Engineer: The target is an alpha/beta hydrolase from Bacteroidota: MKIIQHPSGDDFIAEIIGEGLIIQSEEEAKNLLMTIRFEGSDRLILYQKNITADFFDLSTKLAGNVLQHFSNFRAQLAIVGSFENIVSQSLQDFIYESNKGKRVYFAESLDEALKALS

The starting nanobody, numbered sequentially along its chain, is: QVQLVESGGGLAQAGGSLRLSCAASGRTSDIEASAWFRQPPGKEREFVAAGYWSEGITYYADSVKGRFTISRDNAKNTVYLQMNSLKPEDTAVYYCAARLRPQGGQIVGPTYWGQGTQVTVSS

Predicted complex (target, then binder):
Amino acid sequence: MKIIQHPSGDDFIAEIIGEGLIIQSEEEAKNLLMTIRFEGSDRLILYQKNITADFFDLSTKLAGNVLQHFSNFRAQLAIVGSFENIVSQSLQDFIYESNKGKRVYFAESLDEALKALS
Amino acid sequence: QVQLVESGGGLAQAGGSLRLSCAASGRTSDIEASAWFRQPPGKEREFVAAGYWSEGITYYADSVKGRFTISRDNAKNTVYLQMNSLKPEDTAVYYCAARLRPQGGQIVGPTYWGQGTQVTVSS
């Protein structure tokens, strides 16, 4: 796992780069959040390919639980991936509402994610 | 620059206790936050505990909460990790880390790491 720091404001946005699944559980997400916060940032970019599919199945409650931890620490998350052709209505609604707020942003590119977390 | 040396690792029985120490030297007055991380065998390094000393805030990984305590003796420039109710899954190399406050227009201060100390918990 590699962390790329994108200078922004008074700190940086952390882009998480890695092979395979980086986030497979609520505990792994919290561990990553605490690691990045210790290095001085509350703003993370993750790629959809590095997150377990269970996150995107809202019935598992994984997304809600993970995002509650980010909210508790006033941290922001952007997820870069492909979200245009989602069949699940609940996931579409979740993404739509999330992109209006500050907790999580679903982006189609790194540049969009960086802009959203600025 | 800051140098960190961990000590207090070793072999423990399940249910036992160990106390890790992290002695700091160099620009120790500039340390604003300290943490413990661990790397279990065959896994990536993971967060254990952090102390943000100016805010007086501590954080713990869920897997150690209630069992481990991070503390600091500022007079000795030493950070501790008290590990109680040890489990075999606590087996790892434990790393101390310190983040310094930023200086000279830097946005974020540098982070320094110790070399690690092995903790092994047998059943």

Analyst: Every structure and outcome here is a computed prediction, and none is a measurement.

Engineer: What does A33I+A97K do to the binder?

Analyst: Both alanines, in CDR1 and CDR3 respectively, rest against the target's Phe38. The variant ranks far worse than the start, which remains the reference. No reliable pose emerges; perhaps larger side chains, one charged, cannot fit beside that ring.

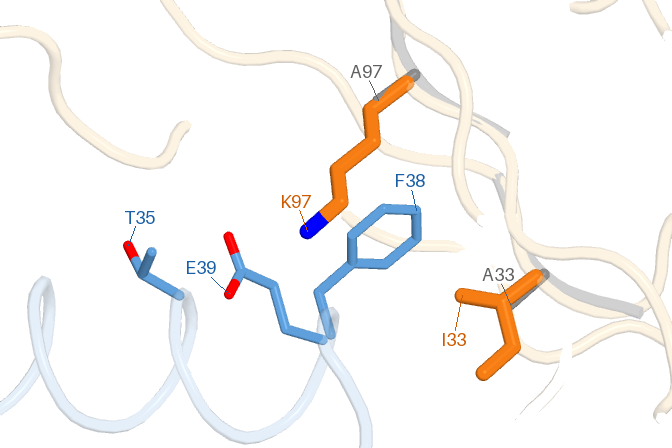
A33I+A97K is overlaid on the earlier pose near target Thr35, Phe38 and Glu39, with old side chains gray, new ones orange and target residues blue. Dashes in these pictures mark polar contacts in a single prediction; a bond that most other predictions lack is treated as absent in the text.

Engineer: How about E55R+R99K+I107R?

Analyst: Glu55 in CDR2 has no steady partner. In CDR3, Arg99 packs against target Phe38 and hydrogen-bonds to its backbone, while Ile107 lies against target Asp10 and Asp11. This ranks far better and becomes the reference.

The new Arg55 reaches the target's Asn72 backbone and Phe73, and Lys99 lies against its Phe38 and like-charged Arg37. Arg107 packs along target Asp11, Asp42 and Arg43, forming a salt bridge with Asp42 and a hydrogen bond to Gln76. A long cation probably suits those aspartates better than isoleucine, though the credit cannot be divided.

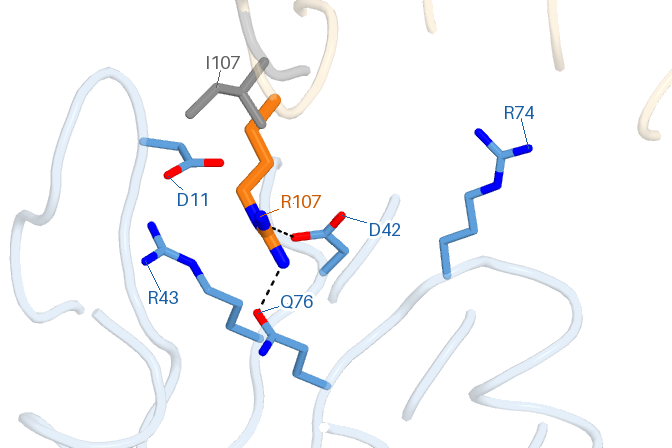
I107R is shown near target Asp11, Asp42, Arg43 and Gln76, with the old binder overlaid on the new pose.

Engineer: And S34W+R107Y?

Analyst: Binder Ser34 only grazes target Phe38, while Arg107 holds that salt bridge. The pair ranks far worse. Trp34 adds no packing, and Tyr107 still reaches target Asp42, Arg43 and Gln76 but cannot pair charges, which may be the costly loss.

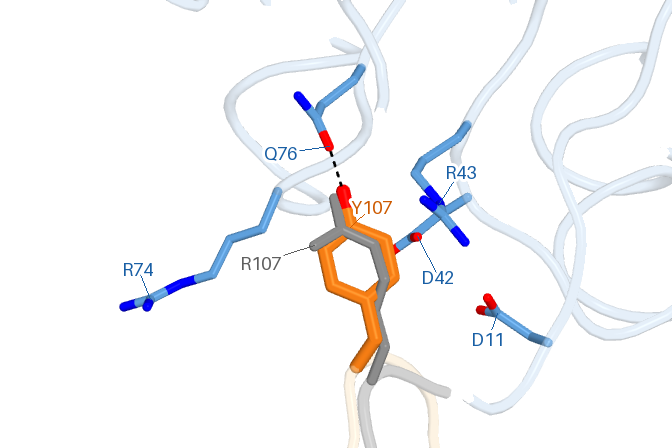
R107Y appears beside target Asp42, Arg43 and Gln76.

Engineer: What happens with E32Q+S34T+R55L?

Analyst: In the reference, binder Glu32 forms a salt bridge with target Arg37, Ser34 skims target Phe38, and Arg55 meets target Asn72 and Phe73. The variant ranks worse. Thr34 stays marginal, while Gln32 and Leu55 have no steady partners, so the lost contacts plausibly explain it.

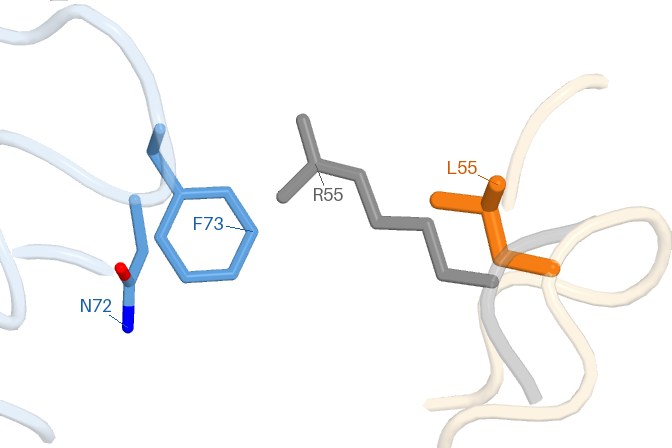
R55L is drawn with target Asn72 and Phe73.

Engineer: What about R55E+R107K?

Analyst: Binder Arg55 bonds to the target's Asn72 backbone, and Arg107 to its Asp42 and Gln76. Replacing both ranks far worse. Neither new residue holds a steady contact. Lysine keeps the charge, so position 107 may also need arginine's reach and flat, hydrogen-bonding guanidinium group.

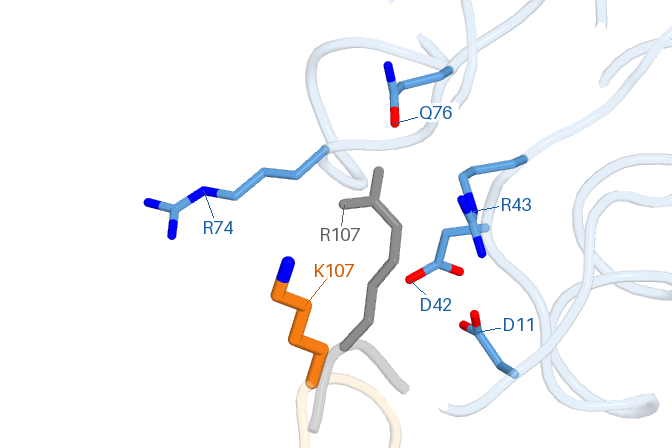
R107K is shown with target Asp11, Asp42 and Gln76.

Engineer: How does A33S+T58P+T111A fare?

Analyst: Binder Ala33 now only brushes target Phe38, Thr58 has no steady contact, and Thr111 packs against Phe38 and bonds to its backbone. It ranks better, and all three substitutions carry forward.

Ser33 and Pro58 gain no contacts, and Ala111 keeps the packing without the bond. Framework residues Phe37, Glu44 and Phe47 gain interactions with target Met34, Met1 and Asn31 respectively, while binder Arg55 and Arg107 lose hydrogen bonds. The framework may seat better, but the local contacts do not explain the gain.

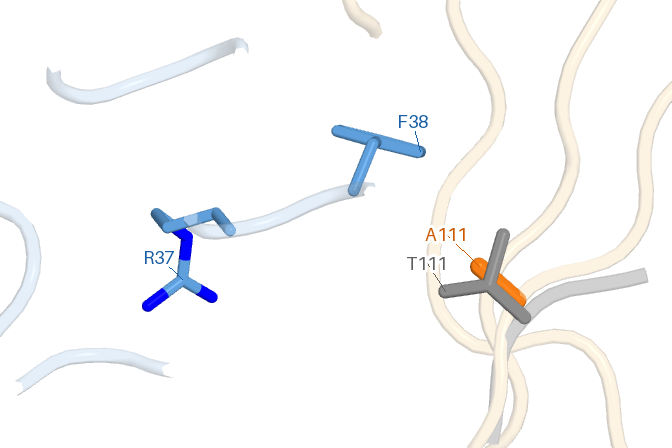
T111A appears next to target Arg37 and Phe38.

Engineer: What comes of A50K+A97P+A98P?

Analyst: Binder Ala50 grazes target Met34; Ala97 rests on target Phe38, which Ala98 just brushes. This variant ranks far worse. Lys50 packs against Met34 and Pro97 still meets Phe38, but Pro98 has no steady contact and the recent framework gains vanish. Consecutive prolines may distort the base of CDR3, and lysine's charge may suit its nonpolar surroundings poorly.

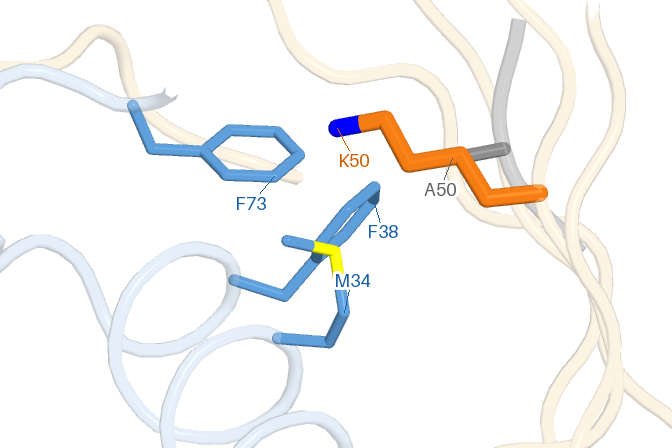
A50K is drawn among target Met34, Phe38 and Phe73.

Engineer: And Q106L+R107T+A111K?

Analyst: In CDR3, Gln106 skims target Asp10 and Asp11, Arg107 engages target Asp11, Asp42 and Arg43, and Ala111 sits on target Phe38. The combination ranks far worse, with no dependable pose to inspect. Threonine cannot form arginine's salt bridge, which is one possible cause.

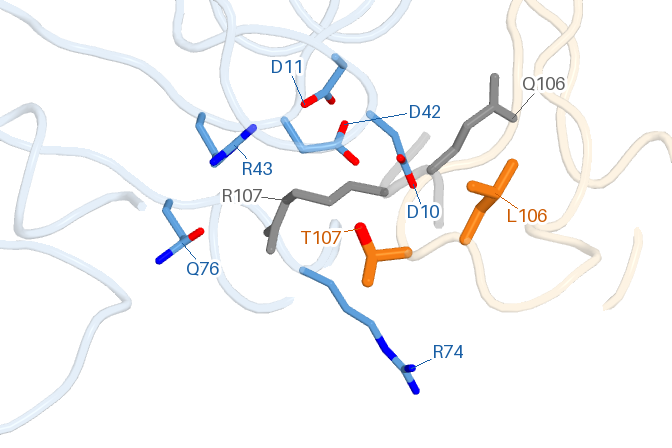
Q106L+R107T is shown near target Asp10, Asp11 and Asp42.

Engineer: Where does S34L+Y59W+A111Y land?

Analyst: Binder Ser34 grazes target Phe38 and Ala111 packs against it. Tyr59 in CDR2 lies against target Lys30, Met34, His69 and Phe73, hydrogen-bonding to His69. The result ranks far worse. The binder cannot be placed with confidence, so crowding by three larger side chains is only a guess.

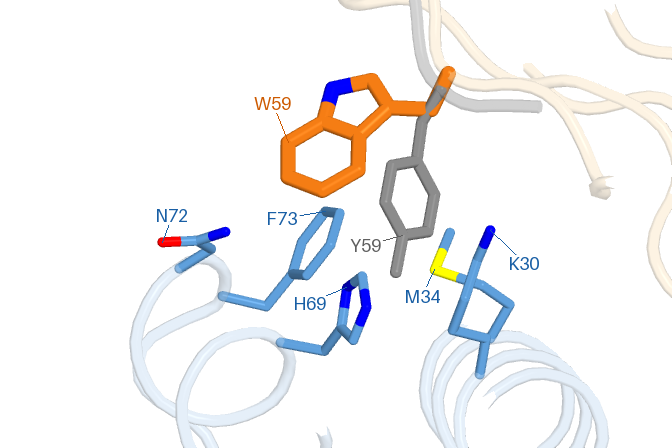
Y59W is overlaid on the earlier pose near target Lys30, Met34, His69 and Phe73.

Engineer: What about Y52E+Y59W?

Analyst: Binder Tyr52 lightly touches target Phe73, and Tyr59 has the contacts just described. This one ranks worse. Glu52 packs against Phe73, and both it and binder Glu32 gain salt bridges to target Arg37. Trp59, however, loses target His69, and some framework contacts go. Tyrosine's size and hydroxyl seem to fit here, and the added salt bridges apparently do not compensate.

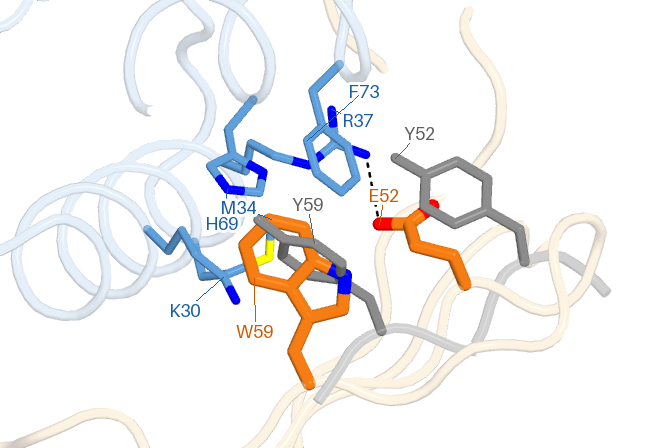
Y52E+Y59W appears with target Met34, Arg37, His69 and Phe73.

Engineer: How does G105Y+R107V do?

Analyst: Binder Gly105 and Arg107 bond through their backbones to target Asp10 and Asp11 respectively, and Arg107 pairs with target Asp42. The variant ranks far worse. The pose shifts, leaving Tyr105 without a steady partner and Val107 touching only Asp11. The loop has probably lost its anchor.

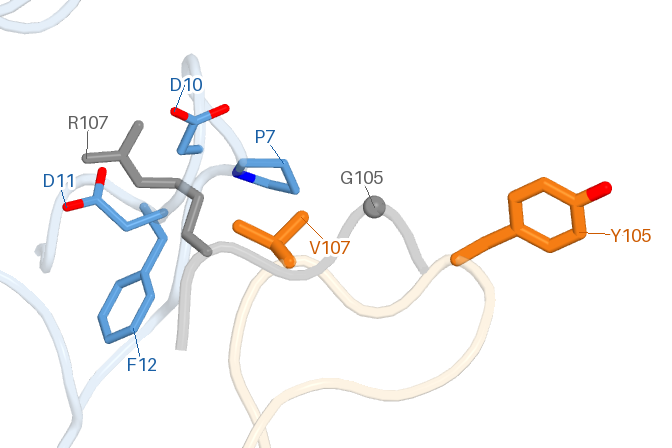
G105Y+R107V is shown near target Asp10, Asp11 and Phe12, with the old binder overlaid on the new pose.

Engineer: And K99R+G105P+A111D?

Analyst: Binder Lys99 lies against target Arg37 and Phe38, Gly105 bonds to target Asp10, and Ala111 also meets Phe38. Together the substitutions rank far worse, and no trustworthy pose results. The start accommodates Arg99, so likelier causes are proline restricting the loop or aspartate placing a charge against the aromatic ring.

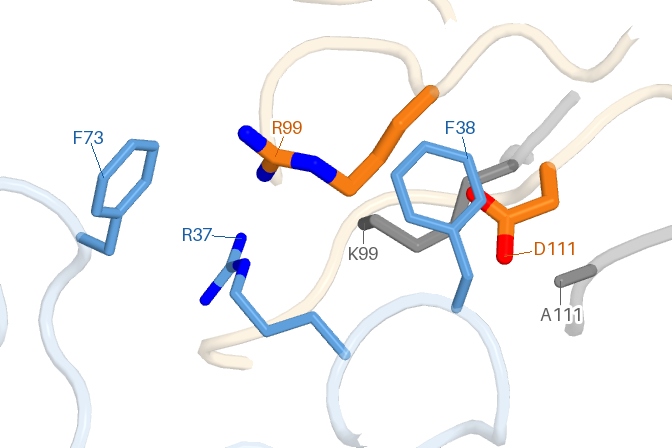
K99R+A111D is drawn with target Arg37, Phe38 and Phe73.

Engineer: What does S33R+R107K give?

Analyst: Binder Ser33 hardly reaches target Phe38, while Arg107 spans target Asp11, Asp42 and Arg43. It ranks far worse. In a shifted pose, Arg33 packs against Phe38 and bonds to its backbone, and binder Lys99 pairs with target Glu39. Lys107 moves to target Gly9 and Asp10. These gains seem not to repay losing the Asp42 bridge and several framework contacts.

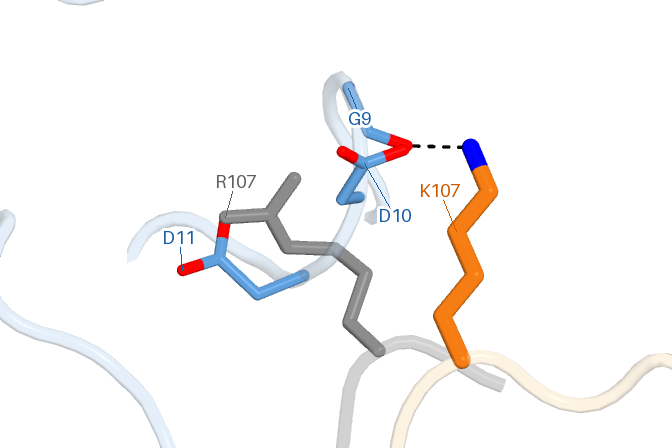
R107K appears near target Gly9, Asp10 and Asp11, with the old binder overlaid on the new pose.

Engineer: How about A50M+A111P?

Analyst: Binder Ala50 only brushes target Met34, and Ala111 rests on target Phe38. The pair ranks better and becomes the reference. Met50 reaches target Phe38 and Phe73, while Pro111 spreads over target Phe38, Glu39 and Gly40. Flexible, uncharged methionine plausibly fills space between the rings, and proline may steady CDR3; either or both could be responsible.

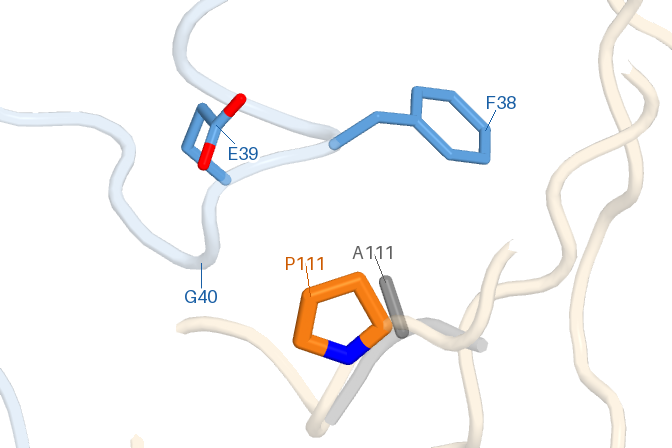
A111P is shown beside target Phe38, Glu39 and Gly40.

Engineer: What happens with G105S+R107H+P111R?

Analyst: Binder Gly105 bonds to target Asp10, Arg107 adds the target's Arg74 backbone to its earlier partners, and Pro111 covers target Phe38 through Gly40. This ranks far worse. Ser105 scarcely meets Asp10, His107 makes only a backbone bond to it, and Arg111 loses target Glu39. Binder Val108 also loses its packing, suggesting that the loop loosens.

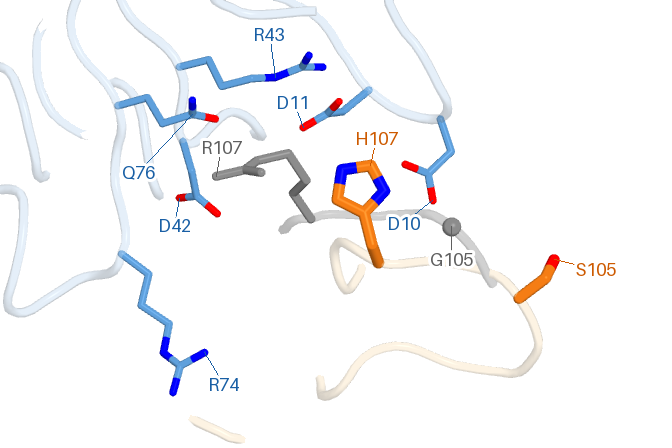
G105S+R107H is drawn with target Asp10, Asp11, Asp42 and Arg74.

Engineer: And S33T+Y59R+R107K?

Analyst: Binder Ser33 skims target Phe38, Tyr59 bonds to target His69, and Arg107 pairs with target Asp42. Against the reference, it ranks far worse. Thr33 stays marginal, Arg59 keeps target Met34 and Phe73 but loses Lys30 and His69, and Lys107 merely grazes target Asp10. Two separate patches probably weaken at once.

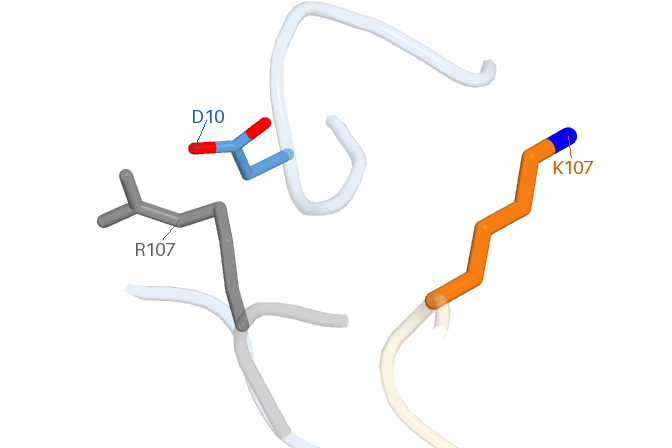
R107K is shown near target Asp10, with the old binder overlaid on the new pose.

Engineer: Which design is best overall?

Analyst: The one carrying A33S+A50M+E55R+T58P+R99K+I107R+T111P ranks far better than the start and has a confidently predicted interface: QVQLVESGGGLAQAGGSLRLSCAASGRTSDIESSAWFRQPPGKEREFVAMGYWSRGIPYYADSVKGRFTISRDNAKNTVYLQMNSLKPEDTAVYYCAAKLRPQGGQRVGPPYWGQGTQVTVSS

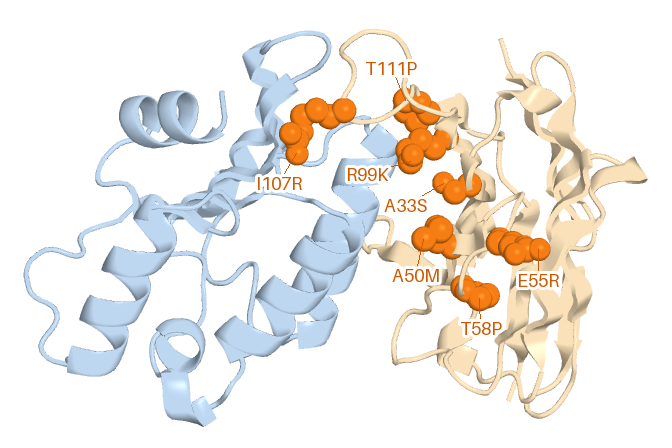
The whole final complex shows the target in pale blue, the binder in pale orange and side chains that differ from the start as orange spheres.

Engineer: What does this target want from a binder?

Analyst: No substitution appears alone, so each preference is an inference. The predictions favor nonpolar packing around target Phe38, supplied by binder Ala35, Phe37, Met50, Ala97, Pro111 and Trp113, along with Lys99. Position 50 seems to suit a flexible hydrophobic side chain, and positions 97 and 111 compact, uncharged ones.

They also favor tyrosine at binder position 59, against target Met34, His69 and Phe73, with framework Phe47 and Asp62 holding target Asn31 and Lys30. The most consistent preference is arginine at binder position 107, paired with target Asp42, with Gly105 nearby in the loop. Every variant replacing that arginine ranks far worse, even with lysine.

The predictions argue against bulky or charged residues at binder positions 33 and 111, prolines at 97 and 98 together, and new salt bridges that come at the cost of the framework's packing.